The target is an SCP domain-containing protein from Cyanophyceae, or possibly one domain of it. Its binding site spans helices, strands and loops, and the binder is a nanobody.

Target sequence: MGLSFGLGACDRITTNPEATAPLLDVGLIETQVHQLTNEQRIAHNLRPLTTDAALATIARTHSRDMADRQFFDHVNPDGKSPSDRGFAQNYPCRKDYPDYYTEGIAENLYMTDRFNSVTTYNDVPAAYDWMHELDLAEATVQGWMNSPGHRANILTGTYDREGIGVVVDEATHKVYVTQNFC

Starting nanobody: DVQLVESGGGLVQPGGSLRLSCAASGFTFRSSAMGWFRQAPGKEREFIGAINGGGGRAYYADSEQGRFTISRDNSKNTLYLQMNSLRPEDTAVYYCAKKISEDGPIIGGIEFDYWGQGTLVTVSS

Predicted structure:
Amino acid sequence: MGLSFGLGACDRITTNPEATAPLLDVGLIETQVHQLTNEQRIAHNLRPLTTDAALATIARTHSRDMADRQFFDHVNPDGKSPSDRGFAQNYPCRKDYPDYYTEGIAENLYMTDRFNSVTTYNDVPAAYDWMHELDLAEATVQGWMNSPGHRANILTGTYDREGIGVVVDEATHKVYVTQNFC
Amino acid sequence: DVQLVESGGGLVQPGGSLRLSCAASGFTFRSSAMGWFRQAPGKEREFIGAINGGGGRAYYADSEQGRFTISRDNSKNTLYLQMNSLRPEDTAVYYCAKKISEDGPIIGGIEFDYWGQGTLVTVSS
Repeated sequence: MGLSFGLGACDRITTNPEATAPLLDVGLIETQVHQLTNEQRIAHNLRPLTTDAALATIARTHSRDMADRQFFDHVNPDGKSPSDRGFAQNYPCRKDYPDYYTEGIAENLYMTDRFNSVTTYNDVPAAYDWMHELDLAEATVQGWMNSPGHRANILTGTYDREGIGVVVDEATHKVYVTQNFC
Repeated sequence: DVQLVESGGGLVQPGGSLRLSCAASGFTFRSSAMGWFRQAPGKEREFIGAINGGGGRAYYADSEQGRFTISRDNSKNTLYLQMNSLRPEDTAVYYCAKKISEDGPIIGGIEFDYWGQGTLVTVSS
């Protein structure tokens, strides 16, 4: 007998628990992360960032690498930082100011299970509460805003543009998100 | 609880060399851009240079004129400043520094959030 209707349970916006992962539209997640990032910036009296296709390619490449080589770090196993990866793609992100200049891109990373919970039968996963695209985008931006270092990147007034790359690892049910700024 | 502890300072004759170290803990060192600053008596803190988390790119203020080299050993969580051809005007307390933000662009001379206690370098004339 399934549990019926309770105050908290009735407002749950979820996929039904299932063993089969629903298809995720990663482009939608990228768009929603961008929109939520700019909502935060506007709420803090900052200019919204524009999307940049080259930065998005750099970001997706890193998310793919993290999934394929099973790591979660700004510096990849080859020792390349976000700025090194930008330089390799002829994206130095040089900005000149009256008394100094900067080079390089900034980066936020997020990794999560693509489900809220899993039910096991005899220690075997059998039913998942799968997250939808907006759930994943909201968890990502909220997670960043609750982390001082990631929040500082989102709220940096001198950034003008960003690229976001989302990869789903179907074997592990993990989602990787990379956000690069210039 | 970010900790940055500088060492290697001391007395050196003009024209000499000195290597400073900065031991770091309490954060993911290899993902953080790091910087070196100095403060001479009675002067404002002066930016020397910065290095990205991977260690492949460093930026130097013009005032050191190629005499200083920043490096890092991510396996030892240690930042280095090699100073050559030292002059009496290099006498200062030397600090390493870290930004609060995640790994990002090298920013010359501003917006560093965590600082070590410093190590004194004296170049006697």

The site includes the target's D73–V75 loop, a strand from Y100 to E103, and helical patches around F87 and P148–N153. Numbering runs sequentially along each chain, without an antibody scheme. All structures and binding effects here are computed, so experiments might disagree. Each round substitutes nanobody residues in the reference, the best design so far.

## Round 1: I100T

Problem: In CDR3, I100 rests against target P148. Is I100T favourable or unfavourable for binding?

Solution: Unfavourable, by prediction. The variant cannot be placed reliably, but the smaller, polar threonine probably gives up hydrophobic contact.

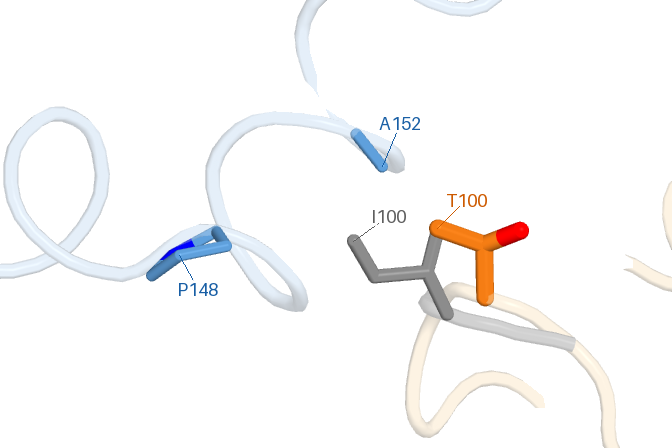
I100T is overlaid on the reference pose near target P148 and A152, with the old side chain gray, the new orange and target residues blue. Dashes in these pictures mark polar contacts in a single prediction; the description keeps to bonds found in a majority of the models.

## Round 2: N52R/P105F

Problem: N52 in CDR2 hydrogen-bonds to target S81 and D84, while P105 in CDR3 touches target G104, A106 and Y159. Would N52R/P105F make binding worse or better?

Solution: Far worse, as modelled, with no dependable pose. Either bulky replacement could crowd the interface.

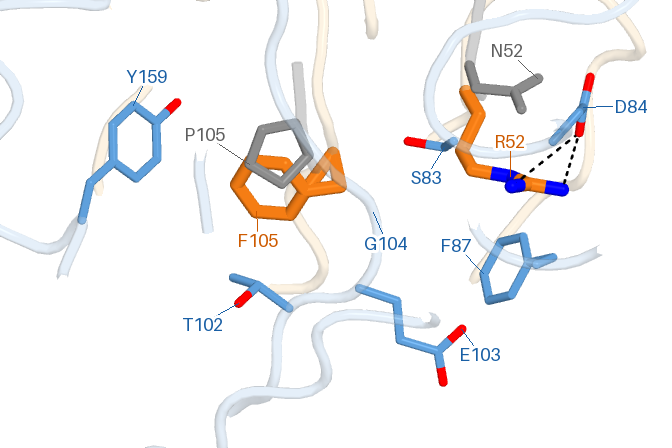
N52R/P105F is shown with target D84, G104 and Y159.

## Round 3: S31L

Problem: S31 in CDR1 hydrogen-bonds to target D73 and touches H74. True or false: S31L strengthens binding.

Solution: False; predicted binding weakens. The new contacts are uncertain, though leucine may be too large for this polar spot.

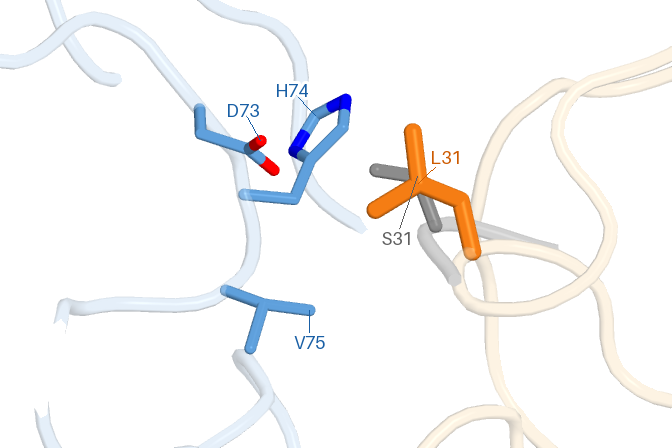
S31L appears beside target D73, H74 and V75.

## Round 4: R30M

Problem: R30 in CDR1 forms a salt bridge with target D73. What is the net effect of R30M?

Solution: A net loss in computed binding. No trustworthy structure emerges, but neutral methionine cannot form a salt bridge, which likely explains the loss.

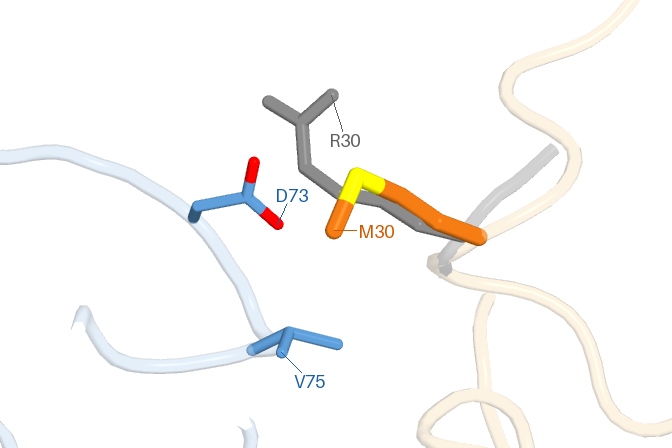
R30M is drawn with target D73 and V75.

## Round 5: P105V

Problem: The binder's P105 lies against target G104, A106 and Y159. Does P105V strengthen binding?

Solution: No, binding is expected to weaken, and the pose is unresolved. Proline's ring may hold CDR3 in a shape that fits. The starting design remains the reference.

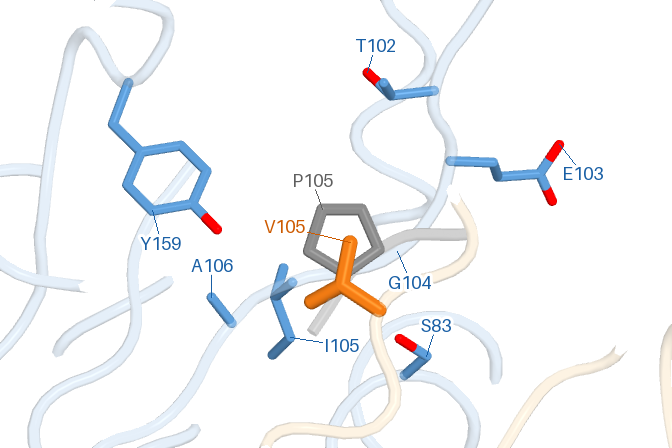
P105V is shown among target G104, A106 and Y159.

## Round 6: D103G/G108V

Problem: In CDR3, D103 touches target H74 and P82 and shares a backbone hydrogen bond with target E107. The binder's G108 only grazes target Y100 and Y101. Is D103G/G108V favourable or unfavourable?

Solution: Strongly favourable in the prediction, and it becomes the reference. G103 keeps the backbone bond, while V108 packs against target Y101 and bonds to its backbone. The binder's N52, E102 and P105 gain contacts with target S83, N153 and T102 respectively, although its Y59 and I110 lose their packing. Better strand pairing may help, as may removing a negative charge near target E107, but the effects cannot be separated.

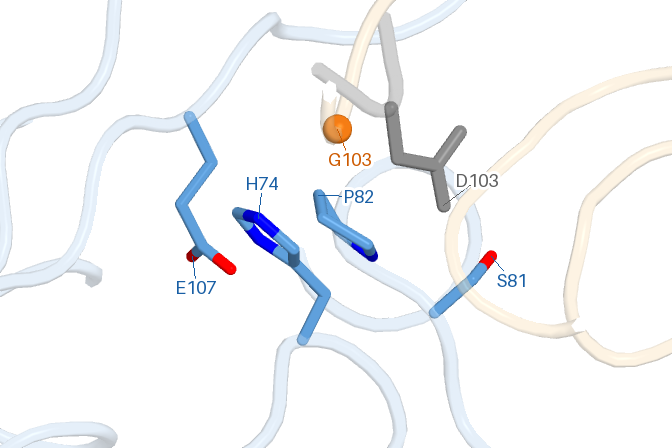
D103G appears with target H74, P82 and E107.

## Round 7: E102Q

Problem: The binder's E102 touches target H74, hydrogen-bonds to H150, and makes backbone hydrogen bonds with G149 and N153. Would E102Q make binding worse or better?

Solution: Much worse, by prediction, with no reliable placement. Glutamine is similar in size, which suggests that the negative charge matters beside these histidines.

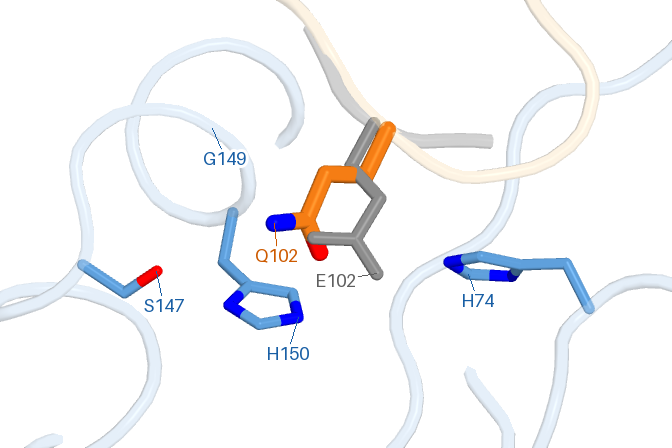
E102Q is drawn beside target H74, G149 and H150.

## Round 8: S101G/I106V

Problem: In CDR3, S101 brushes target G149, A152 and N153, and I106 pairs backbones with target E103. True or false: S101G/I106V strengthens binding.

Solution: False; modelled binding weakens. Both positions keep their contacts. Elsewhere some packing is gained, while the binder's N52 loses its bond to target S83. These shifts do not clearly explain the result.

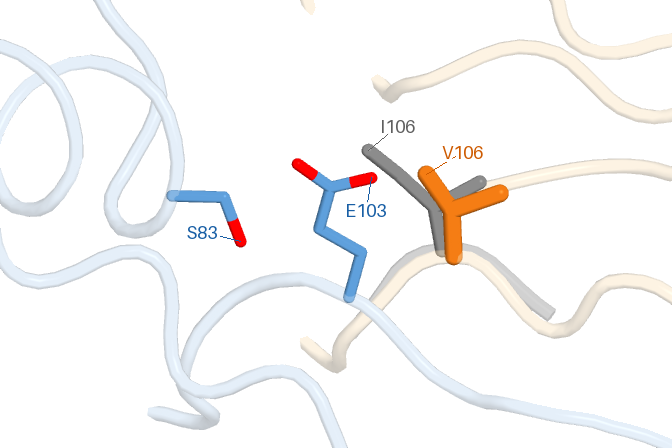
I106V is shown with target S83 and E103.

## Round 9: S31Y/I106Q

Problem: The binder's S31 touches target H74, and its I106 bonds to the backbone of target E103. What is the net effect of S31Y/I106Q?

Solution: A large predicted loss in binding, with the geometry left uncertain. Bulk at 31, polarity at 106, or both could be responsible.

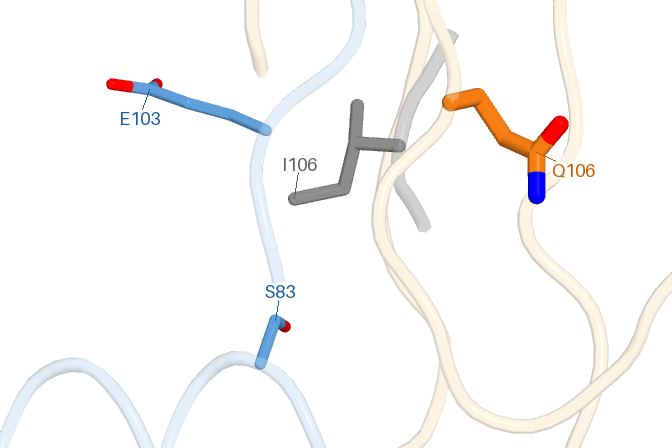
I106Q is overlaid on the reference pose near target S83 and E103.

## Round 10: P105I/V108F

Problem: The binder's P105 contacts target T102 and G104, while its V108 packs and pairs backbones with target Y101. Does P105I/V108F strengthen binding?

Solution: No, computed binding falls sharply, and no credible pose results. Losing proline probably hurts, as in round 5, and phenylalanine may add crowding.

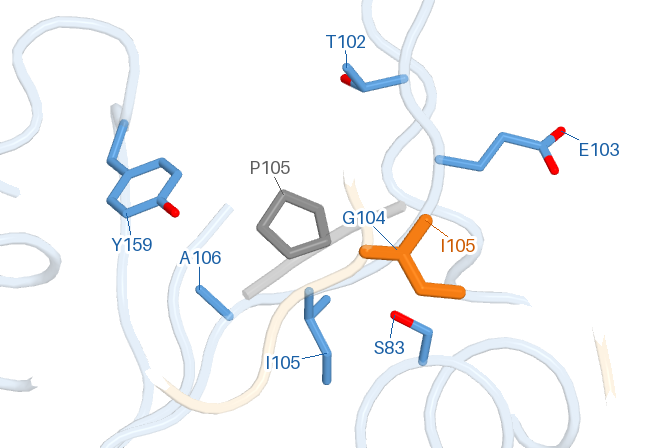
P105I appears among target T102, G104 and Y159.

## Round 11: I107Y

Problem: I107 in CDR3 only skims target Y100, Y101 and T102. Is I107Y favourable or unfavourable?

Solution: Favourable, as modelled, and it is carried forward. The new tyrosine packs against target Y100 and T102. The binder's Y59 and I110 regain their packing, while its E111 loses contact with target Y100. The aromatic ring plausibly covers surface that isoleucine hardly reaches.

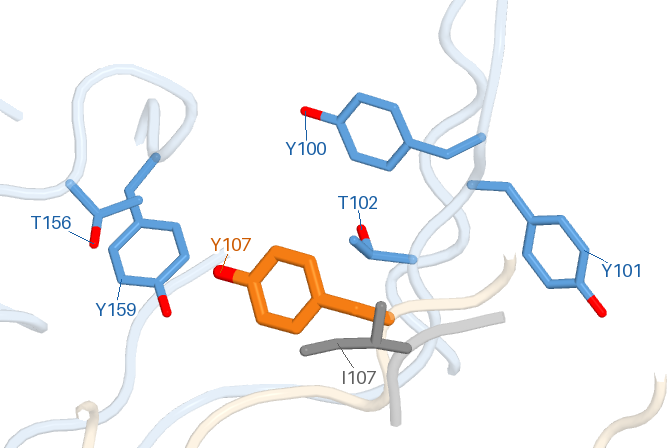
I107Y is drawn with target Y100, Y101 and T102.

## Round 12: I106Y

Problem: The binder's I106 shares a backbone hydrogen bond with target E103. Would I106Y make binding worse or better?

Solution: Far worse, the prediction says, without a settled pose. Isoleucine's branched shape may support strand pairing where a large ring fits poorly.

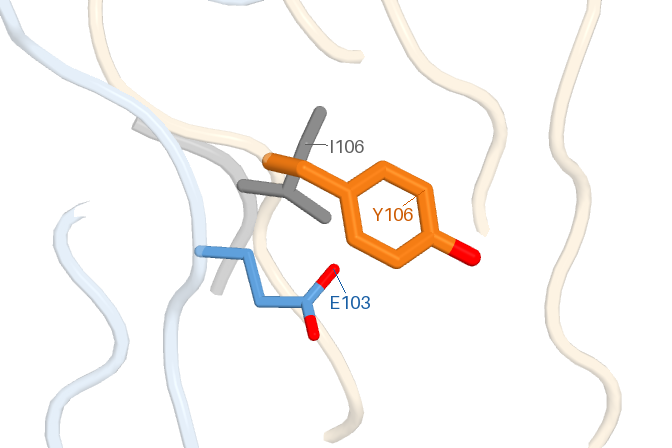
I106Y is shown beside target E103.

## Round 13: I100W/G103L

Problem: The binder's I100 now lightly touches target P148, G149 and A152, and its G103 pairs backbones with target E107. True or false: I100W/G103L strengthens binding.

Solution: False; predicted binding is much weaker. W100 finds no lasting contact, and L103 touches target H74 but loses the backbone bond. The binder's R57 gains a salt bridge to target E103, yet its S31 and E102 lose contacts with target H74 and N153 respectively. Added bulk may displace CDR3.

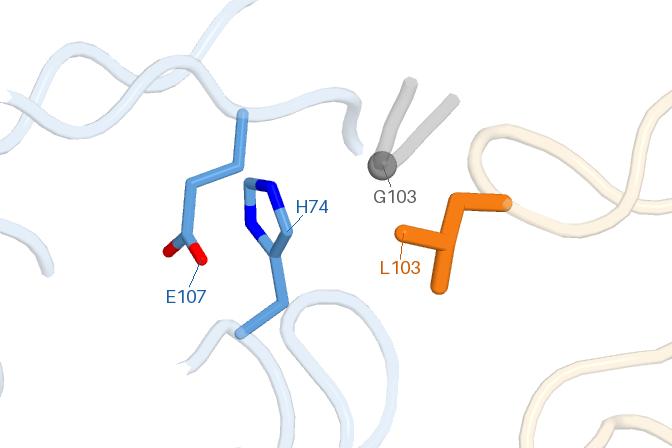
G103L appears with target H74 and E107.

## Round 14: R57P

Problem: R57 in CDR2 leans on target F87. What is the net effect of R57P?

Solution: A large loss in computed binding. The pose is uncertain, but proline removes the long side chain and may distort the backbone.

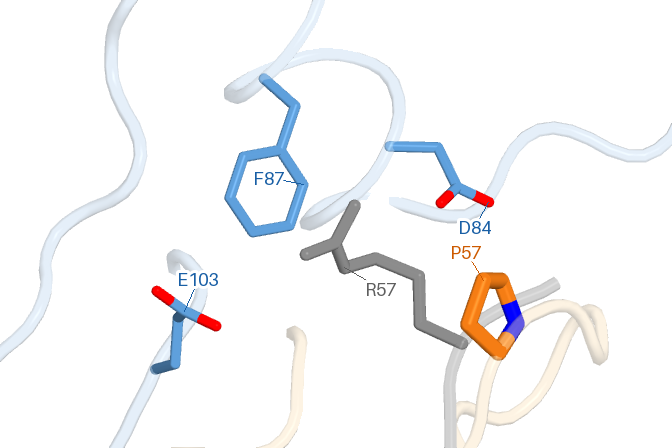
R57P is overlaid on the reference pose near target D84, F87 and E103.

## Round 15: Y107R/V108Y

Problem: The binder's Y107 rests on target Y100 and T102, and its V108 packs and pairs with target Y101. Does Y107R/V108Y strengthen binding?

Solution: No, expected binding drops steeply, with no reliable structure. Charge at 107 or bulk at 108 could spoil the fit along the target strand.

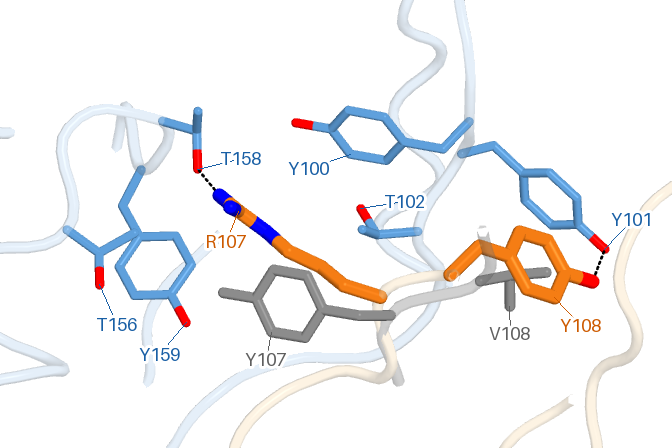
Y107R/V108Y is drawn with target Y100, Y101 and T102.

## Round 16: R57K/G103Y

Problem: The binder's R57 contacts target F87, and its G103 bonds to the backbone of target E107. Is R57K/G103Y favourable or unfavourable?

Solution: Unfavourable, by prediction. K57 trades its packing for a salt bridge with target E103. Y103 keeps the backbone bond, touches target H74, S81 and P82, and hydrogen-bonds to S81 and N153. These richer contacts do not explain the loss.

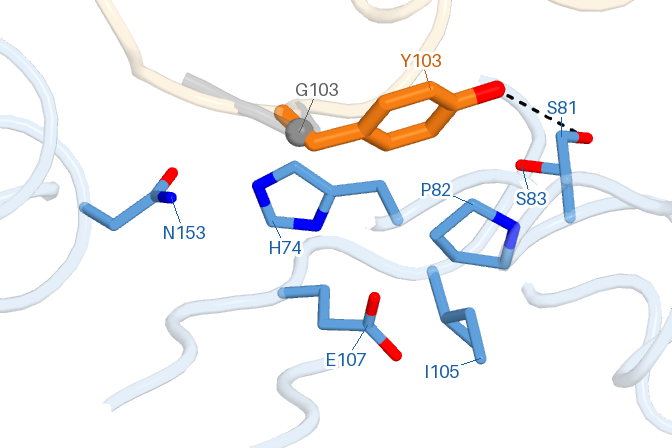
G103Y is shown among target H74, S81, P82 and E107.

## Round 17: G55E/S101L

Problem: G55 in CDR2 has no consistent target contact, and S101 in CDR3 grazes target G149, A152 and N153. Would G55E/S101L make binding worse or better?

Solution: Better, as modelled, so both are kept. E55 touches target G79 and bonds to it backbone to backbone, L101 packs against target A152 and N153, and the binder's I106 gains packing on target E103. Either substitution could help by broadening the interface.

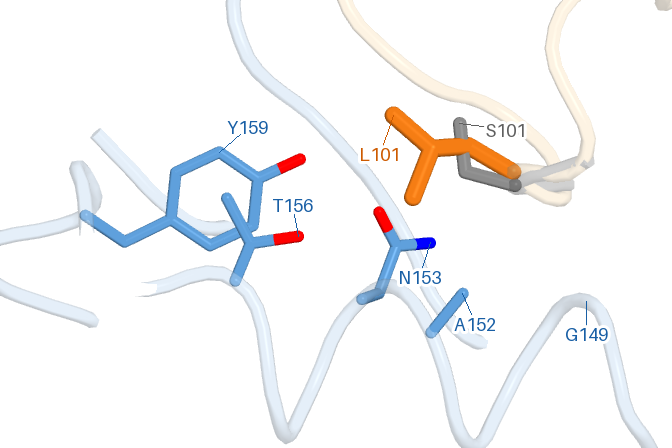
S101L appears beside target G149, A152 and N153.

## What the target wants

The best design overall carries G55E/S101L/D103G/I107Y/G108V. It has a confidently modelled interface and ranks far above the start in predicted binding.

Final nanobody: DVQLVESGGGLVQPGGSLRLSCAASGFTFRSSAMGWFRQAPGKEREFIGAINGGEGRAYYADSEQGRFTISRDNSKNTLYLQMNSLRPEDTAVYYCAKKILEGGPIYVGIEFDYWGQGTLVTVSS

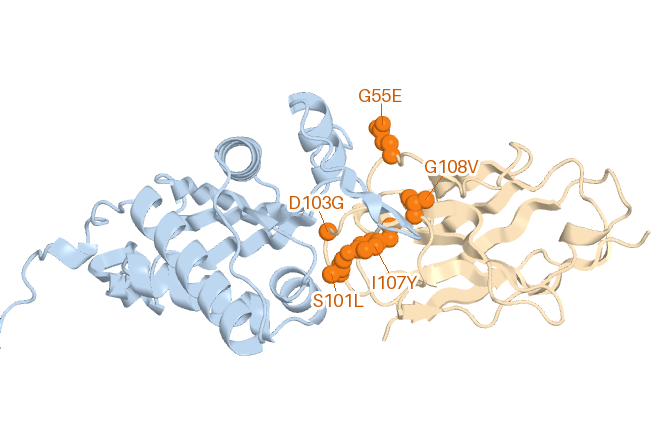
The final complex shows the target in pale blue and the binder in pale orange, with side chains that differ from the start as orange spheres.

The predictions favour a CDR3 that makes backbone hydrogen bonds with target Y101, E103, E107 and G149. On the binder, single substitutions support isoleucine at 100 and 106, a negative charge at 102, proline at 105 and an aromatic tyrosine at 107. Outside CDR3, they support R30 opposite target D73, a small S31 beside target H74, and R57 against target F87.

The binder's glycine at 103, compact valine at 108, glutamate at 55 and leucine at 101 are also favoured, though only on evidence from paired substitutions. The predictions discourage neutralising binder positions 30 or 102, replacing proline at 105, introducing it at 57, and enlarging 31 or 106. Less certainly, they also disfavour bulky side chains at 103 and 108.